The target is the Link domain of mouse neurocan core protein.

Target sequence: GGEVFYVGPARRLTLAGARAQCQRQGAALASVGQLHLAWHEGLDQCDPGWLADGSVRYPIQTPRRRCGGPAPGVRTVYRFANRTGFPAPGARFDAYCFR

Starting binder sequence: RSERARRRAAARADEVDALLDREFPSNPSPEERARRRDTLADFFYYIGLLTERKRRLALRHMRRVAREAPDLTAVEAIYRFFNEEALIIKRARQ

Backbone model:
């Protein structure tokens, strides 16, 4: 088995930093599918984080006004110019790891 | 058992990838297409651990995304599909 877990260090991470952070914890960045399965199993975290494909997502079970908007699911941060959820690799976010 | 599940996920990914070419044409490079197919197969593998029945509806769902949001890029359509498919599966399991 394996688990997806959130990593939110005091200083947010570039994509490369996020990969390294997961590796330091004996893990890898989570895949999109791994994050969706974790969401189905109850994972709920307000903070956007890097995934293995270079996207930035966050899992919401219960919508709340201070947390990611009004809808449940694996959410995308829409502040990016292309609105795809793939920010520049040098942008800084937290991370979702899989081990 | 997991080998069969991986083959099913890949077949579904191929079907959705073909539908994306029709409904959200993007002319992806070979590297982009490989990544797209891998992402789709990864999603279907992990979601498939929850239920087998929802896989039969995946194509109908992607067609609905195309009908309702034809102006999306292929990448936007994929991630909208992932979120909506996950919600459908969660409701069906309740």
């Amino acid at each position: 088995g394996g688990e997806v877990f959130y990593v939110g260090p005091a200083r947010r991470l570039t994509l490369a930093g996020a990969r390294a952070q997961c590796q330091r914890q004996g893990a890898a960045l989570a895949s999109v599918g791994q994050l969706h399965l974790a969401w189905h199993e109850g994972l709920d975290q307000c903070d956007p984080g890097w995934l293995a494909d270079g996207s930035v997502r966050y899992p919401i079970q219960t919508p709340r006004r201070r947390c990611g908007g009004p809808a449940p699911g694996v959410r995308t941060v829409y502040r990016f110019a292309n609105r795809t959820g793939f920010p520049a690799p040098g942008a800084r976010f937290d991370a979702y790891c899989f081990r | 058992r997991s080998e069969r599940a991986r083959r099913r996920a890949a077949a579904r990914a191929d079907e959705v990838d073909a539908l994306l070419d029709r409904e959200f044409p993007s002319n992806p490079s070979p590297e982009e297409r490989a990544r797209r197919r891998d992402t789709l197969a990864d999603f279907f593998y992990y979601i498939g651990l929850l239920t087998e029945r929802k896989r039969r509806l995946a194509l109908r769902h992607m067609r609905r995304v195309a009908r309702e949001a034809p102006d999306l890029t292929a990448v936007e359509a994929i991630y909208r599909f992932f979120n909506e498919e996950a919600l459908i599966i969660k409701r069906a399991r309740q």

Every structure and binding outcome here is a prediction, with no experimental measurement behind it.

What happens when the binder takes Tyr79Asp and Phe82Met, both in its fourth helix?

The predicted gain is large, and this mutant becomes the template, the design on which further changes are made. Tyr79 rests on the target's Val32, Arg57 and Phe86 and hydrogen-bonds to Asp53, whereas Asp79 forms a salt bridge with Arg57 and hydrogen-bonds to Thr76 and Tyr78. Met82 keeps its predecessor's contact with target Val32 but leaves His36. The charge pairing plausibly helps, though neither change is tested alone.

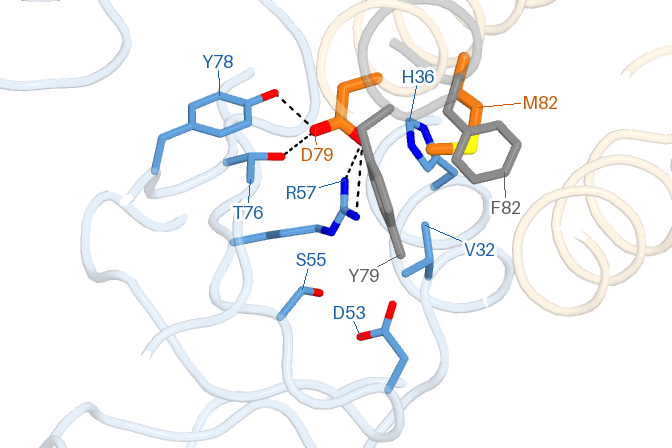
Tyr79Asp and Phe82Met, with old side chains gray, new ones orange and target residues, including Val32, Arg57, Thr76 and Tyr78, blue. Here and below, any dashes link polar atoms that lie close in one sampled model; a bond that most other predictions lack is treated as absent in the text.

How do Tyr46Asn in the second helix and Ala86Met in the fourth fare together?

The modelled interaction gets stronger, so both enter the template. Asn46 still touches target Gly33 but gives up the tyrosine's contacts with Gln34 and Leu37. Where Ala86 meets only target Trp39, methionine also reaches His36 and His40. A long, flexible side chain may suit these rings, but the credit belongs to the pair.

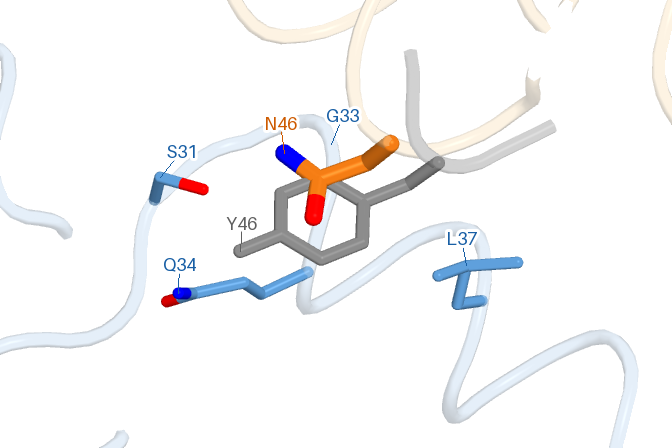
Tyr46Asn beside target Ser31, Gly33, Gln34 and Leu37.

What about Asn46Gln with the fourth-helix change Ile89Leu?

This mutant is computed to be unfavorable and is set aside. The longer Gln46 adds target Leu37 to its Gly33 contact, while Leu89 only grazes target His40, against which isoleucine sits. Looser packing there may outweigh the added reach.

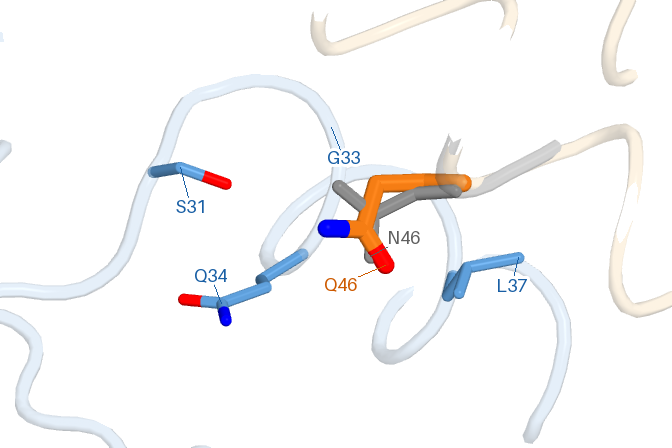
Asn46Gln near target Gly33, Gln34 and Leu37.

How does the template respond to Asp79Gln and Met86Ser?

It suffers a large predicted loss, and neither change is kept. The mutant cannot be placed reliably on the target, so its contacts are unknown. Glutamine lacks the charge that pairs with target Arg57, and serine is probably too short to span His36, Trp39 and His40. Either could be responsible.

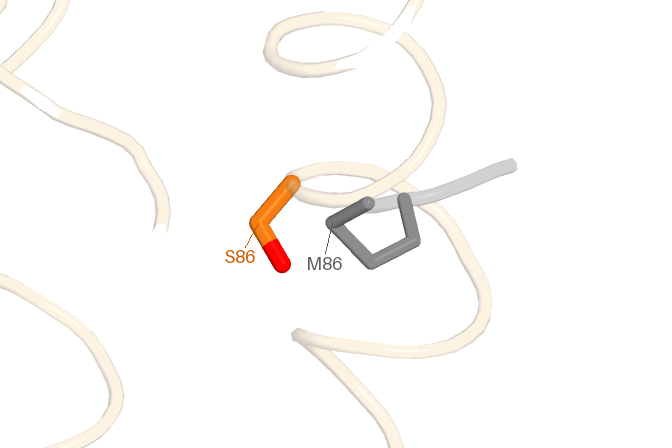
Met86Ser, with the old binder laid onto the new pose and no target residue close enough to draw.

What comes of Thr39Leu in the second helix and Glu76Val in the fourth?

Predicted binding is about the same, and the template stands. Leu39 stays against target Val32 but cannot make threonine's hydrogen bond to Asp53. Val76 stays against target Tyr78 but loses the salt bridge to Arg83. New packing elsewhere, including binder Leu50 on target Leu37 and His40, may compensate.

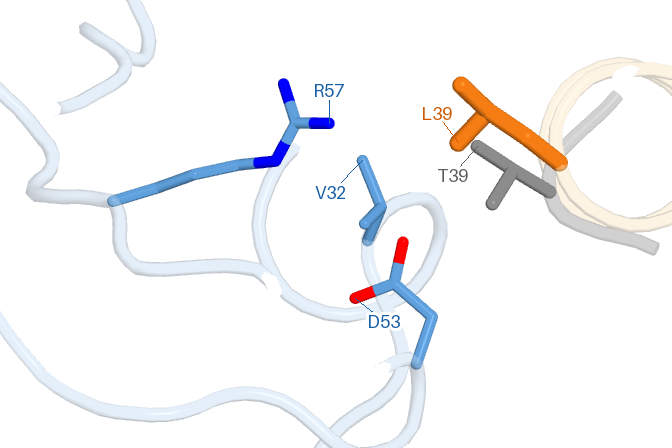
Thr39Leu with target Val32, Asp53 and Arg57.

What does Asn27Ser do in a binder loop?

It is computed to be neutral and is not adopted. Neither side chain makes lasting contact with the target, which fits that result.

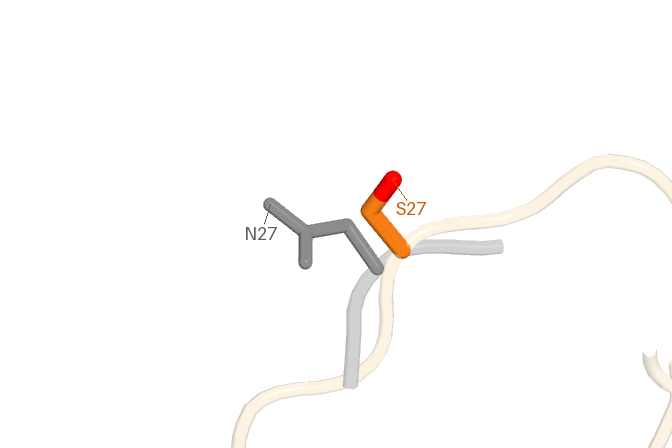
Asn27Ser, with no target residue near enough to show.

And Glu85Tyr, in the fourth helix?

The modelled interaction holds steady, so Glu85 stays. Although this helix supplies much of the interface, neither the acid nor the aromatic ring at this position engages the target consistently.

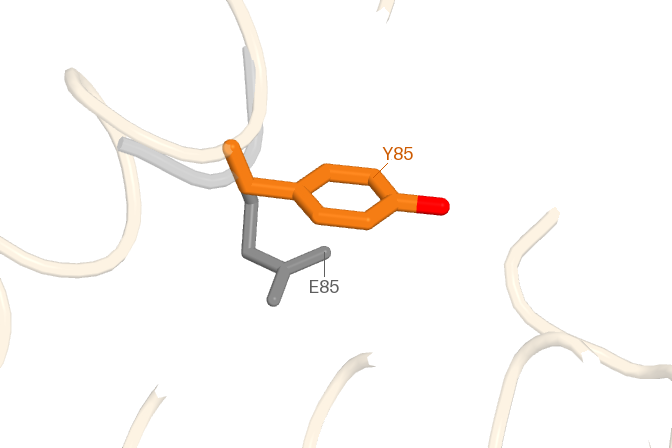
Glu85Tyr, with no target residue within drawing range.

Where do Thr39Ser and Met82Leu take the design?

By the model, this mutant is far less likely to bind, and it is dropped. Ser39 preserves the hydrogen bond to target Asp53, and Leu82 still meets His36, but both lose touch with Val32. Uncovering that hydrophobic target side chain is a plausible cause, though the two changes cannot be separated.

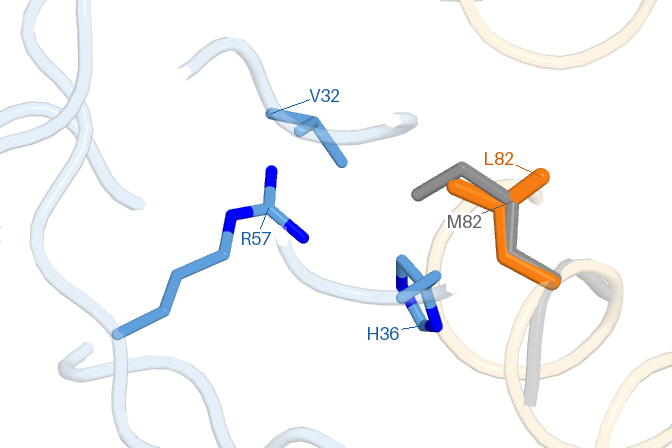
Met82Leu among target Val32, His36 and Arg57.

What follows from the neighboring second-helix changes Asp42Thr and Phe43Asn?

The modelled interaction gets much weaker, leaving the template as it is. Asp42 hydrogen-bonds to target Ser31 and the backbone of Val32 and Gly33, whereas threonine merely leans on Gly33. Asn43 still contacts target His36, but without phenylalanine's broad ring. A carboxylate is well suited to accepting several hydrogen bonds, so its removal probably matters, and losing the ring may too.

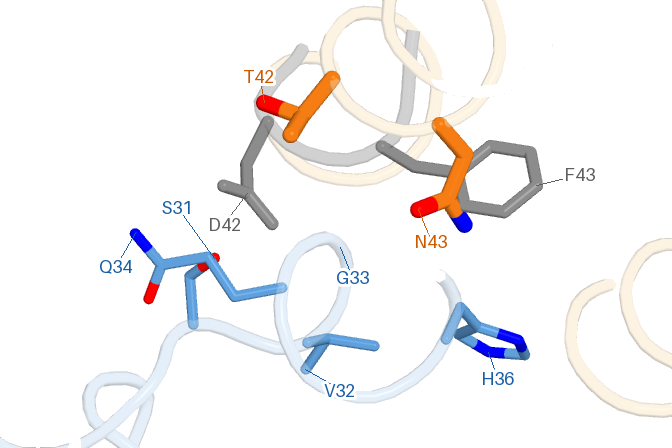
Asp42Thr and Phe43Asn facing target Ser31, Val32, Gly33 and His36.

How does Leu87Ile, in the fourth helix, compare?

There is no clear predicted gain or loss, and Leu87 remains. Leucine lies against target Trp39, while isoleucine only brushes Trp39 and Pro72. Close packing from this position seems dispensable, or is offset by new contacts from binder Leu50.

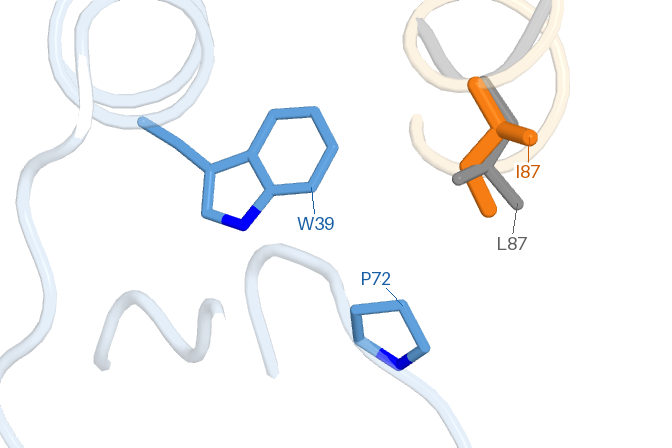
Leu87Ile next to target Trp39 and Pro72.

What is the effect of Glu76Ile alone?

It is computed to be strongly unfavorable and is discarded. Isoleucine keeps the contact with target Tyr78 but forfeits the Arg83 salt bridge, and binder Asp79 loses its hydrogen bond to Tyr78. The salt bridge alone cannot explain this, since the mutant carrying Glu76Val loses it without a net penalty. The bulkier isoleucine may disturb Asp79, or Thr39Leu may mask a cost in that earlier mutant.

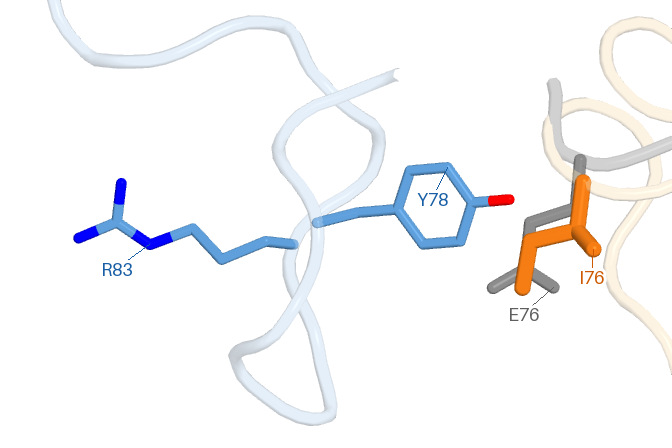
Glu76Ile with target Tyr78 and Arg83.

What does Val75Asp bring to the fourth helix?

It brings a slight predicted gain and joins the template. Valine's packing against target Thr84 gives way to a hydrogen bond with the backbone of Gly85, and the backbone of binder Asp71 gains one with target Arg83. This target loop appears to have a mild preference for a polar partner.

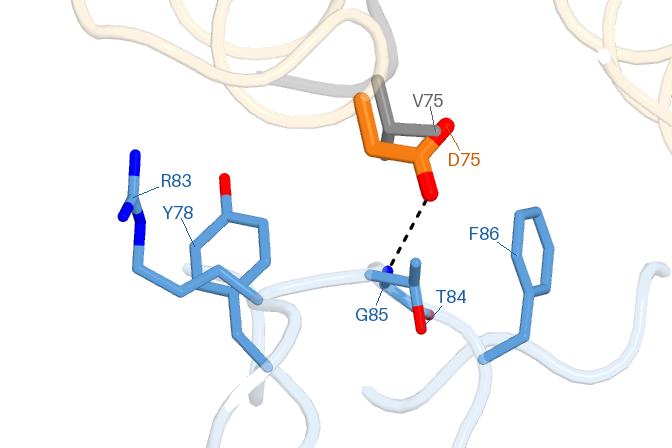
Val75Asp alongside target Arg83, Thr84, Gly85 and Phe86.

How do Asn83Tyr and Ile89Tyr work out in the same helix?

Predicted binding hardly moves, and neither is carried forward. Tyr83 keeps contact with target Gly73 and trades asparagine's hydrogen bond to the Val74 backbone for packing on Pro72. Tyr89 reaches target Leu37 as well as His40. The added ring contacts may be balanced by losses nearby, as binder Met82 leaves target His36 and binder Met86 leaves target Trp39.

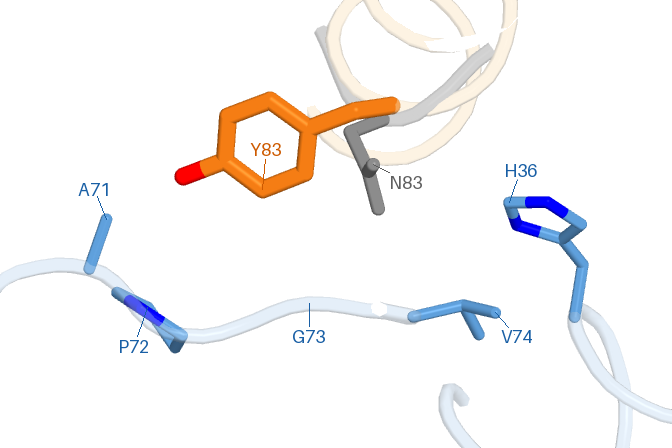
Asn83Tyr near target Pro72, Gly73 and Val74.

What if that helix carries Met82Tyr and Lys90Tyr?

The model makes this mutant less likely to bind, so the template is retained. Tyr82 touches target Val32 and His36 as methionine does, while Tyr90 stays on target Trp39 but loses lysine's hydrogen bond to Gln61. Binder Asp42 also loses its bond to the Val32 backbone. These missing bonds may explain the result, but neither change is isolated.

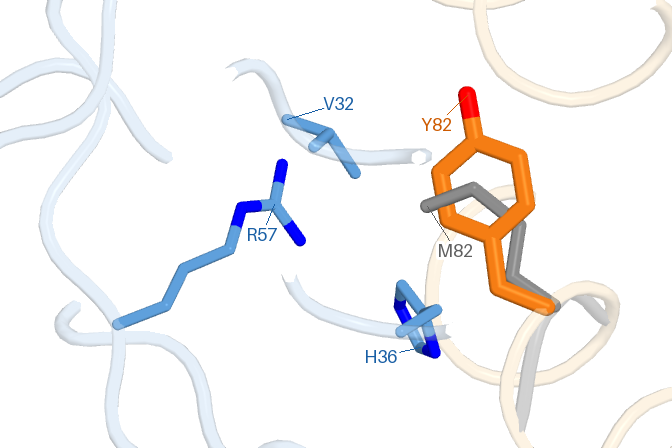
Met82Tyr beside target Val32, His36 and Arg57.

Which design comes out best overall?

It is the template carrying Tyr46Asn, Val75Asp, Tyr79Asp, Phe82Met and Ala86Met, with a large predicted gain over the start and a confidently modelled interface.

Final binder sequence: RSERARRRAAARADEVDALLDREFPSNPSPEERARRRDTLADFFYNIGLLTERKRRLALRHMRRVAREAPDLTADEAIDRFMNEEMLIIKRARQ

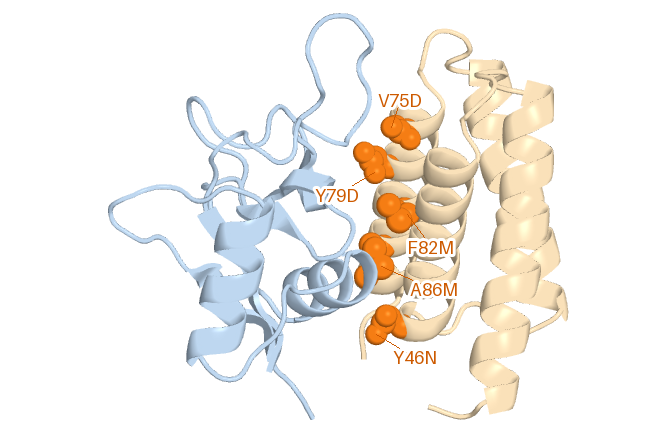
The whole final complex, with the target pale blue, the binder pale orange and side chains that differ from the start as orange spheres.

What does this target want from a binder?

The predictions favor an interface carried by the binder's second and fourth helices, with acidic side chains at its polar sites. Asp42 meets the target's Ser31 and adjoining backbone, Asp79 meets Arg57, Thr76 and Tyr78, and Asp75 adds a little at Gly85. They also favor nonpolar cover, with Met82 on target Val32 and His36, Phe43 on His36, and Met86 across His36, Trp39 and His40. Threonine or leucine at binder position 39 keeps contact with Val32. Most of these preferences are inferred from paired changes.

By the model, it is best to avoid neutralizing binder Asp42 or Asp79, shrinking the side chains that cover the target's Val32 and its rings, placing isoleucine at position 76, or pairing either Gln46 with Leu89 or Tyr82 with Tyr90. The changes tried at binder positions 27, 85 and 87 make little predicted difference.